The binder covered a patch of β-sheet, with neighbouring loops and part of a helix, on a WYL domain-containing protein from Bacteroidales. Hydrophobic and charged side chains lay close together on this surface. All structures and binding effects described here were computed; none were measured.

Target: MYINKLTASERIVIRANEDHKHYLKSLPLHHSQRLIEDYGEYADFELYLSPTYDFIMKLHHIGAMIEVISPASLRKEMKGWISDIYELYKND

Starting design, an 85-residue minibinder: SNAEDAEFLARLRRLVRAAAGEEGLDEAYARYIMDRLKPLARRYGLSPDDLLEEFVAYLRREGGSAEANFEAFIEEVERREEARQ

Structure prediction before any mutation:
């Protein structure tokens, strides 16, 4: 009956650097992707989706060219993954 | 300028902390708020400082975090300013 409420999408805001923002404009990460504003050196996009493992891995594949601005829960999850990876290499 | 941005961000974080607490206002979201308020102010002939004070008042009225309230605040300002035009 209630599909969207029970599997609620979150509003996700990502910031893409100047290098990657053009790729996102041409090849959106998701059909819901919309440009919020292009500030020149970076641009912000909103998406509406439930951040699955596959979506999170897609963001990590892009690497440092994007940053999750919100929601805070997703930003925290991204940070945890990056921190775990950093710990593996930090003593080299 | 970087100095003007740094001063605005410091004031923004101080005022939001006083109104809604530290929860949900990390540095990235504070910069997002600042970046969104500037073009909004420019579009309607307002100052970013005045919009910030309005947002702080909104937070005191509505309760909750800046993250939970910011987009609804933006919509309220847009509705008001479009109706005034």
């Amino acid at each position: 009956m209630y599909i969207n409420k029970l599997t609620a999408s979150e509003r996700i805001v990502i910031r893409a650097n100047e290098d990657h923002k053009h790729y996102l404009k041409s090849l959106p990460l998701h059909h819901s992707q919309r440009l919020i504003e292009d500030y020149g050196e970076y641009a912000d996009f909103e998406l509406y989706l439930s951040p699955t493992y596959d979506f999170i891995m897609k963001l990590h594949h892009i690497g440092a060219m994007i940053e999750v601005i919100s929601p805070a829960s997703l930003r925290k999850e991204m940070k945890g993954w990056i921190s775990d990876i950093y710990e593996l290499y930090k003593n080299d | 300028s970087n100095a003007e941005d740094a001063e605005f961000l410091a004031r923004l974080r101080r005022l939001v902390r006083a109104a809604a607490g530290e929860e949900g206002l990390d540095e990235a979201y504070a910069r997002y708020i600042m970046d969104r308020l500037k073009p909004l102010a420019r579009r309607y002939g307002l100052s970013p400082d005045d919009l910030l004070e309005e947002f702080v008042a909104y937070l005191r009225r509505e309760g909750g975090s800046a993250e939970a309230n910011f987009e609804a605040f933006i919509e309220e300002v847009e509705r008001r300013e479009e109706a005034r035009q």

Binder helix 2 supplied most of the contacts, with help from the preceding loop and helix 4. Mutations always refer to the binder, and each step was built on the current lead and compared with it. Both chains had a Glu67, so watch whose is meant.

## Step 1

Swapping in p.Asn2Ser + p.Glu4Ala + p.Gly24Asp + p.Tyr29Glu gave a much weaker predicted binder, with no reliable pose. Only binder Tyr29 had made a steady contact, resting against target Ser70. Trading its ring for a carboxylate was a plausible cause, though not tested alone.

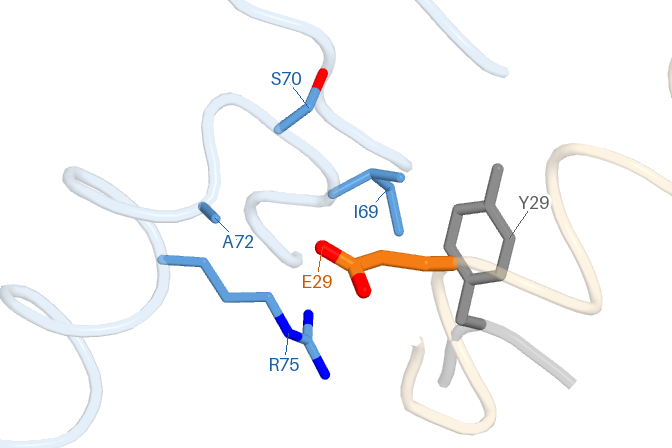
p.Tyr29Glu near target Ile69, Ser70, Ala72 and Arg75, with the old side chain gray, the new one orange and target residues blue. Each close-up shows one of several predicted models, with close polar atoms joined by dashes; a bond that most other predictions lack is treated as absent in the text.

## Step 2

Predicted affinity after p.Ala28Glu + p.Arg31Lys + p.Glu67Lys fell sharply, and the binder could not be placed with confidence. Binder Glu67 had leaned on target Pro71 and hydrogen-bonded to the backbone of target Ala72, where lysine could not serve as an acceptor. The binder's new Glu28 may also have been repelled by target Glu67, while its Lys31 kept a positive charge where arginine had faced target Arg15.

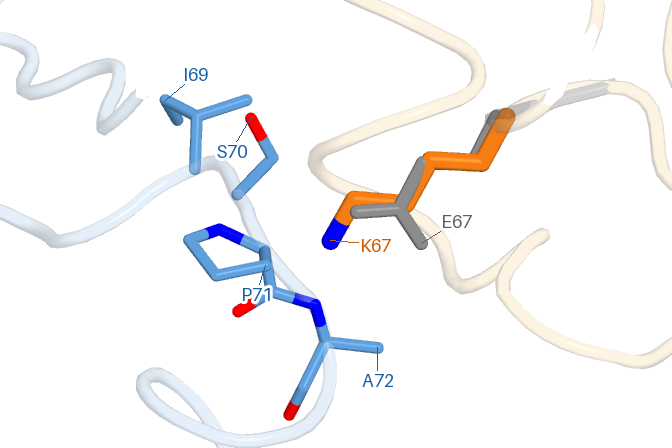
p.Glu67Lys overlaid on the earlier pose, beside target Ser70, Pro71 and Ala72.

## Step 3

With p.Ser1Met + p.Asp35Ser + p.Glu67Asp, the modelled interaction was disfavoured and its geometry uncertain. Binder Asp35 had formed a salt bridge with target Arg15 and hydrogen bonds with target Tyr39 and Tyr42. Serine lacked the charge for that bridge, and the shorter binder Asp67 may not have reached the target backbone.

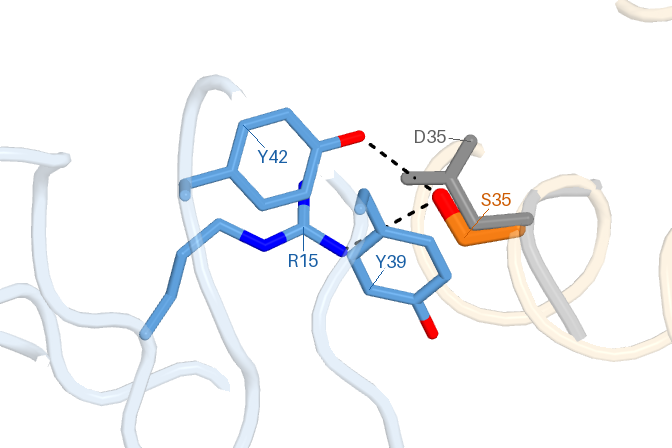
p.Asp35Ser with target Arg15, Tyr39 and Tyr42.

## Step 4

p.Ala28Trp + p.Tyr29Leu + p.Asp35Phe appeared highly detrimental to predicted binding, leaving no trustworthy pose. Binder Ala28 had only grazed target Glu67, Ile69 and Arg75, but tryptophan may have been too large there. The binder also gave up the Tyr29 ring and the Asp35 carboxylate.

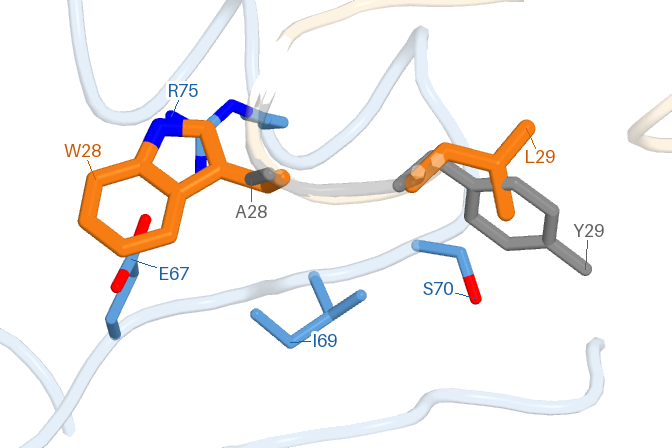
p.Ala28Trp + p.Tyr29Leu overlaid on the earlier pose, near target Glu67, Ile69, Ser70 and Arg75.

## Step 5

Swapping in p.Ala28Ser + p.Leu37Phe + p.Ala41Ser produced a stronger predicted binder, which became the current lead. Binder Ser28, on helix 2, hydrogen-bonded to target Glu67 and Arg75, which alanine had merely brushed. A small hydroxyl suited this spot because it could both donate and accept.

Binder Tyr29 also gained contact with target Ile69, and binder Arg42 formed a salt bridge with target Glu37. The binder's Phe37 and Ser41 made no steady target contact, but indirect contributions could not be excluded.

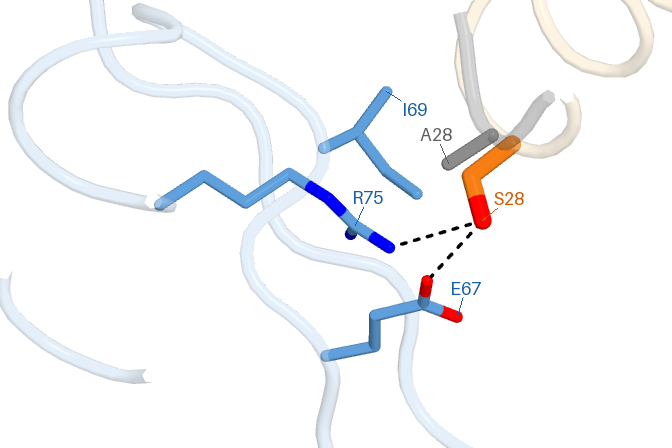
p.Ala28Ser with target Glu67, Ile69 and Arg75.

## Step 6

Computed affinity after p.Tyr32Arg + p.Arg36Lys + p.Glu67Ala dropped steeply, with no dependable placement. Binder Tyr32 had lain across target Val13, Ile36, Asp44 and Ile69. Arginine probably suited that largely hydrophobic patch poorly, especially with target Arg11 and Arg15 nearby. Binder Ala67 also lacked a side chain able to hydrogen-bond to target Ala72.

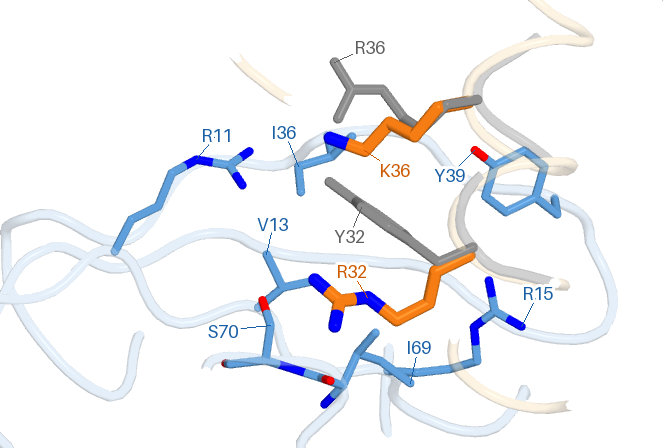
p.Tyr32Arg + p.Arg36Lys overlaid on the earlier pose, near target Arg11, Val13, Ile36 and Ile69.

## Step 7

Under p.Ser28Ala + p.Arg31Gln + p.Met34Gln + p.Glu71Asp, the predicted interaction was strongly disfavoured. Binder position 28 lost its hydrogen bonds to target Glu67 and Arg75, a likely contributor. Binder Gln31 removed a like-charge pairing with target Arg15 but made only glancing contact, and binder Asp71 kept the salt bridge to target Arg11.

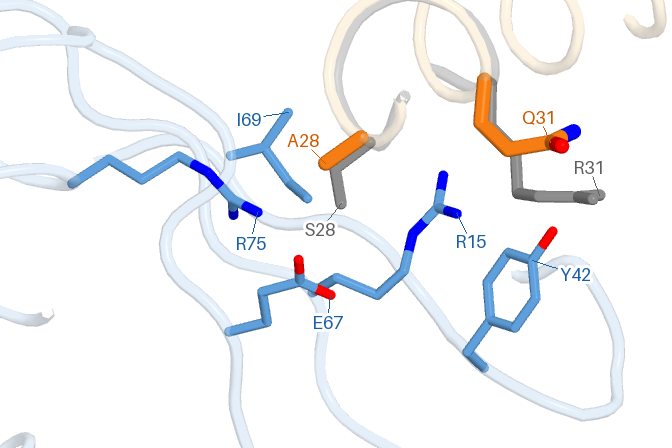
p.Ser28Ala + p.Arg31Gln with target Arg15, Tyr42, Glu67, Ile69 and Arg75.

## Step 8

p.Glu4Ala + p.Ser28Ala + p.Pro39Ala + p.Glu71Asp appeared detrimental to modelled binding. The binder's Ser28 hydrogen bonds went again, as did the backbone hydrogen bond between its Asp35 and target Tyr39. Binder Ala39 still touched target Glu37, as proline had, and binder Asp71 still paired with target Arg11, so the lost hydrogen bonds seemed the likelier explanation.

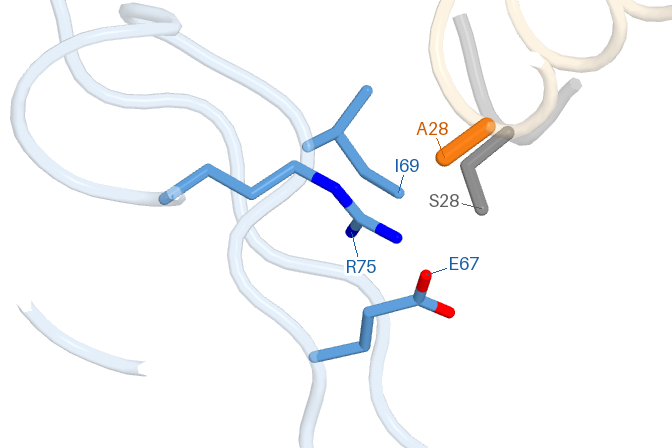
p.Ser28Ala beside target Glu67, Ile69 and Arg75.

## Step 9

Swapping in p.Ala10Arg + p.Arg17Glu + p.Gly24Asp + p.Ala72Pro gave a stronger predicted binder, and all four mutations were carried forward into the current lead. They sat in binder helix 1, the following loop and helix 4, with no steady target contact before or after. The contacts did not explain this gain.

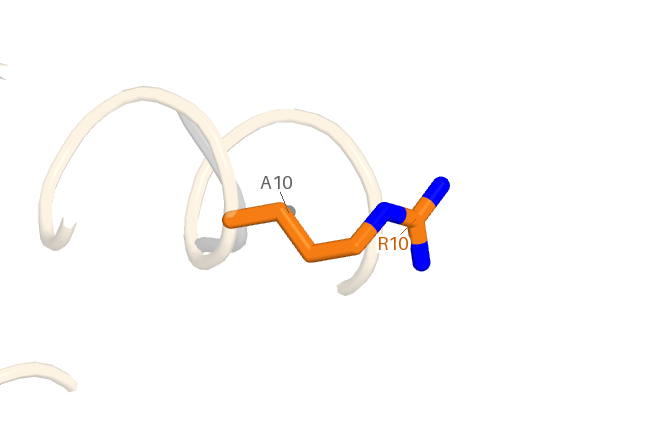
p.Ala10Arg, with no target residue close enough to draw.

## Step 10

Predicted affinity following p.Asn2Ser + p.Ser28Ala + p.Glu53Arg + p.Pro72Arg decreased. Of these binder positions, only 28 touched the target steadily, and it again lost its hydrogen bonds to target Glu67 and Arg75. That supported a role for the hydroxyl, although the recently added binder Pro72 was removed too.

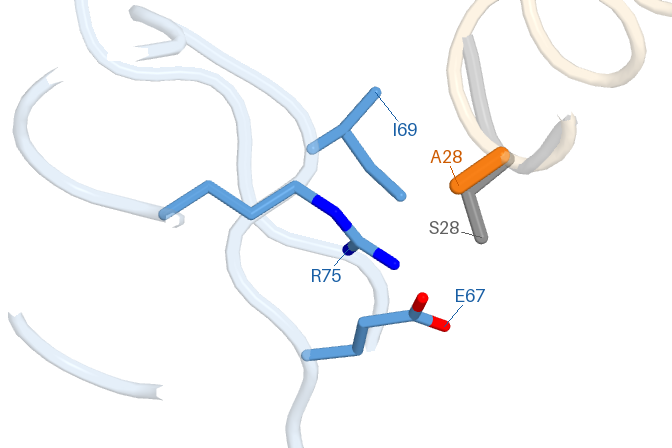
p.Ser28Ala near target Glu67, Ile69 and Arg75.

## Step 11

With p.Asp26Gly + p.Tyr32Met + p.Asp35Ala, the computed interaction was heavily disfavoured and no pose was convincing. The binder gave up the acids that had paired its loop residue Asp26 with target Arg75 and its Asp35 with target Arg15. Flexible methionine may also have covered target Val13 and Ile69 less well than a flat ring.

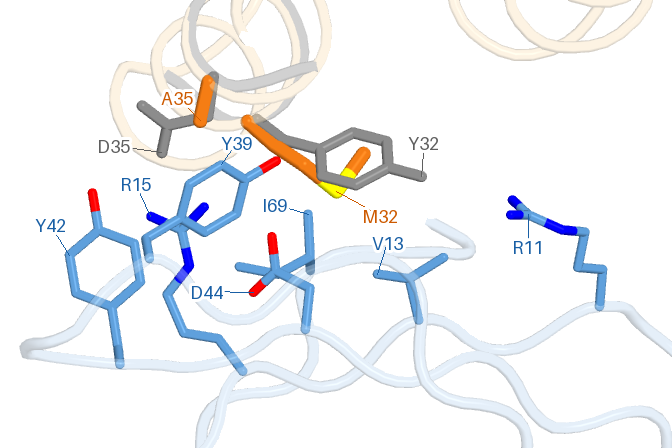
p.Tyr32Met + p.Asp35Ala overlaid on the earlier pose, near target Val13, Arg15, Tyr39, Tyr42 and Ile69.

## Step 12

p.Tyr32Leu + p.Arg36Asn + p.Arg42Gln + p.Glu67Pro looked very damaging to predicted binding, and the pose became unreliable. Binder Arg36 had rested against target Ile36, which asparagine might not reach, and neutral binder Gln42 could not form a salt bridge with target Glu37. The binder also lost its Tyr32 ring and the Glu67 carboxylate.

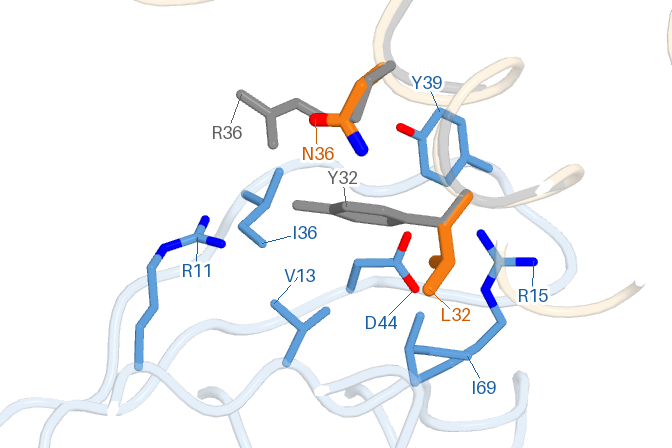
p.Tyr32Leu + p.Arg36Asn overlaid on the earlier pose, near target Arg11, Val13, Ile36 and Ile69.

## Step 13

Swapping in p.Asp26Asn + p.Arg36Phe + p.Glu67Asp + p.Glu71Asp left a far weaker predicted binder, without a well-defined pose. Binder Asn26 lacked the charge to pair with target Arg75, and both helix 4 acids were shortened. Binder Asp71 had reached target Arg11 in earlier steps, so the other mutations were perhaps more suspect.

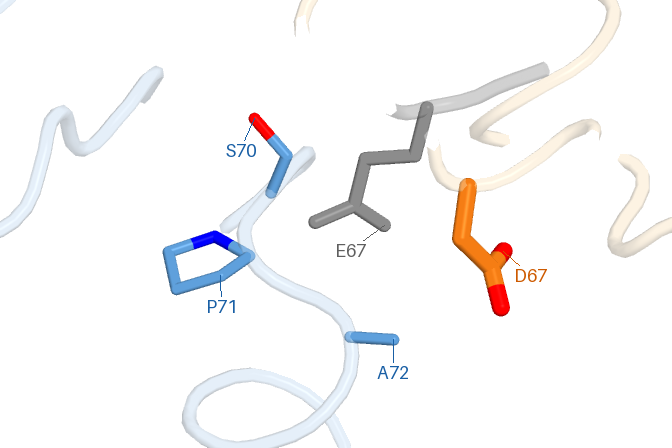
p.Glu67Asp overlaid on the earlier pose, beside target Ser70, Pro71 and Ala72.

## Step 14

Modelled affinity after p.Asp26Pro + p.Tyr29Leu + p.Arg36Trp + p.Glu67Lys fell a long way, and placement was uncertain. Binder Trp36 removed a positive charge near target Arg11 but may have crowded target Ile36. The binder also lost the acids facing target Arg75 and Ala72, along with the ring against target Ile69 and Ser70.

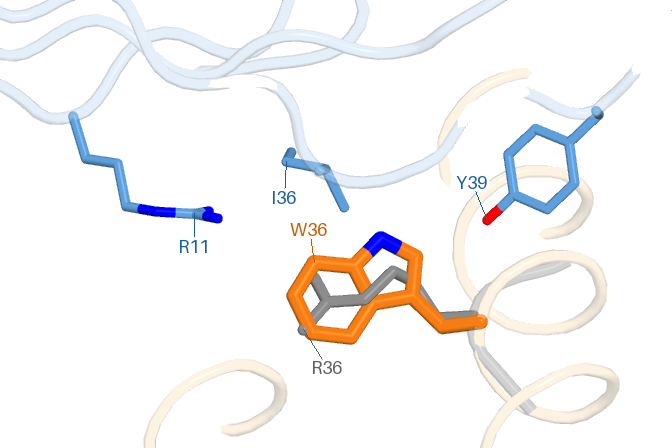
p.Arg36Trp overlaid on the earlier pose, near target Arg11, Ile36 and Tyr39.

## Step 15

Under p.Tyr32His + p.Asp35Asn + p.Arg42Lys, the predicted interaction was greatly disfavoured, with no credible pose. These mutations looked conservative, but binder His32 was smaller and more polar than tyrosine. Binder Asn35 removed a like charge near target Asp44 at the cost of the salt bridge to target Arg15, while binder Lys42 kept its charge with less reach.

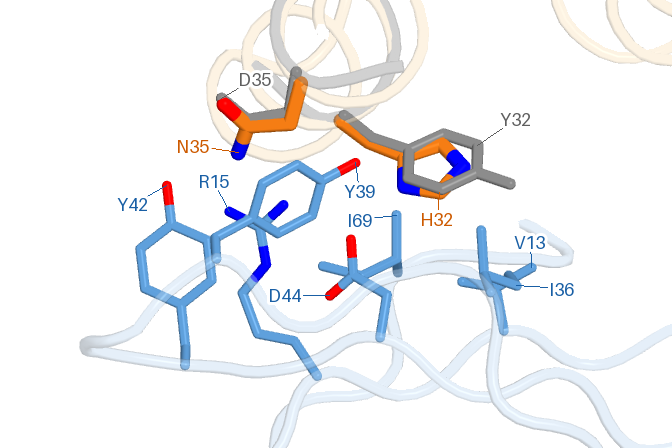
p.Tyr32His + p.Asp35Asn overlaid on the earlier pose, near target Val13, Arg15, Tyr39, Tyr42 and Asp44.

## Step 16

p.Ser28Ala + p.Met34Gln + p.Ser41Ala + p.Pro72Ala appeared strongly detrimental to computed binding. Besides the Ser28 hydrogen bonds, the binder lost the contact of its Tyr29 with target Ile69 and the backbone hydrogen bond of its Asp35 with target Tyr39. The other mutated positions made no steady target contact, so helix 2 may have settled differently as a whole.

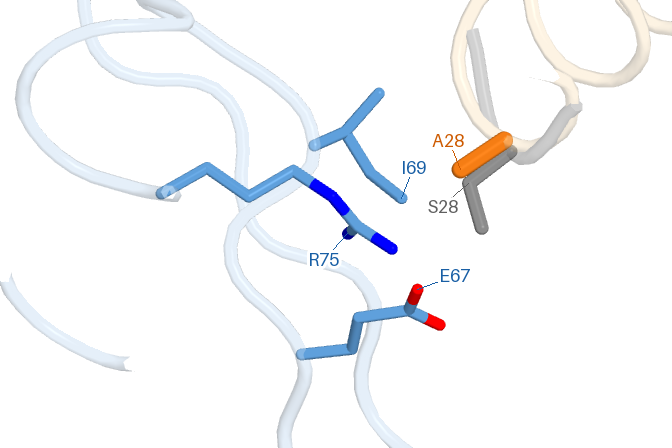
p.Ser28Ala alongside target Glu67, Ile69 and Arg75.

## Step 17

Swapping in p.Tyr32Phe + p.Asp35Tyr + p.Pro39His + p.Glu67Leu gave a much weaker predicted binder that could not be positioned reliably. Binder Phe32 kept a ring, but Tyr35 and Leu67 discarded the carboxylates that had faced target Arg15 and Ala72, and His39 added bulk beside target Glu37. Whether phenylalanine alone would have been tolerated remained open.

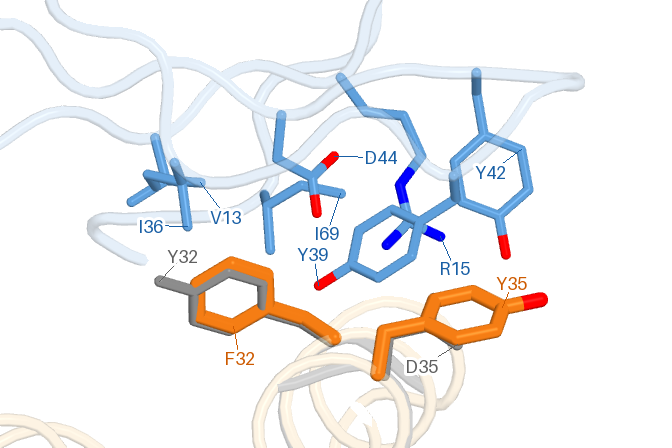
p.Tyr32Phe + p.Asp35Tyr overlaid on the earlier pose, near target Val13, Arg15, Tyr39, Tyr42 and Ile69.

## What the predictions favoured

The best design came from step 9 and retained the mutations of step 5. It was predicted to bind far better than the start, with a confidently modelled interface.

Final design: SNAEDAEFLRRLRRLVEAAAGEEDLDESYARYIMDRFKPLSRRYGLSPDDLLEEFVAYLRREGGSAEANFEPFIEEVERREEARQ

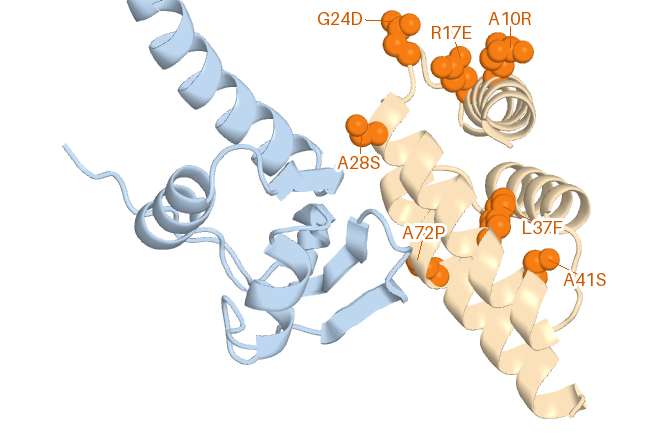
The final complex, with the target pale blue, the binder pale orange and side chains that differ from the start as orange spheres.

Because mutations always came in groups, individual preferences were inferences. At the centre, the predictions favoured binder Tyr32 over target Val13, Ile36 and Ile69, with binder Tyr29 against target Ile69 and Ser70. They also favoured a small hydroxyl, binder Ser28, between target Glu67 and Arg75.

Around that centre, the preferred binder offered acids to the target's arginines: Asp26 to Arg75, Asp35 to Arg15 and Glu71 to Arg11, the last pairing surviving with aspartate. Binder Glu67 reached the backbone of target Ala72, and binder Arg42 paired with target Glu37.

The predictions argued against neutralising those acids, shortening or reversing the charge of binder Glu67, replacing either tyrosine, or putting alanine or a large side chain at binder position 28. Binder Arg31 and Arg36 sat near target arginines, yet no variant that replaced them improved predicted binding, so removing an apparent repulsion was not worth sacrificing the surrounding hydrogen bonds and packing.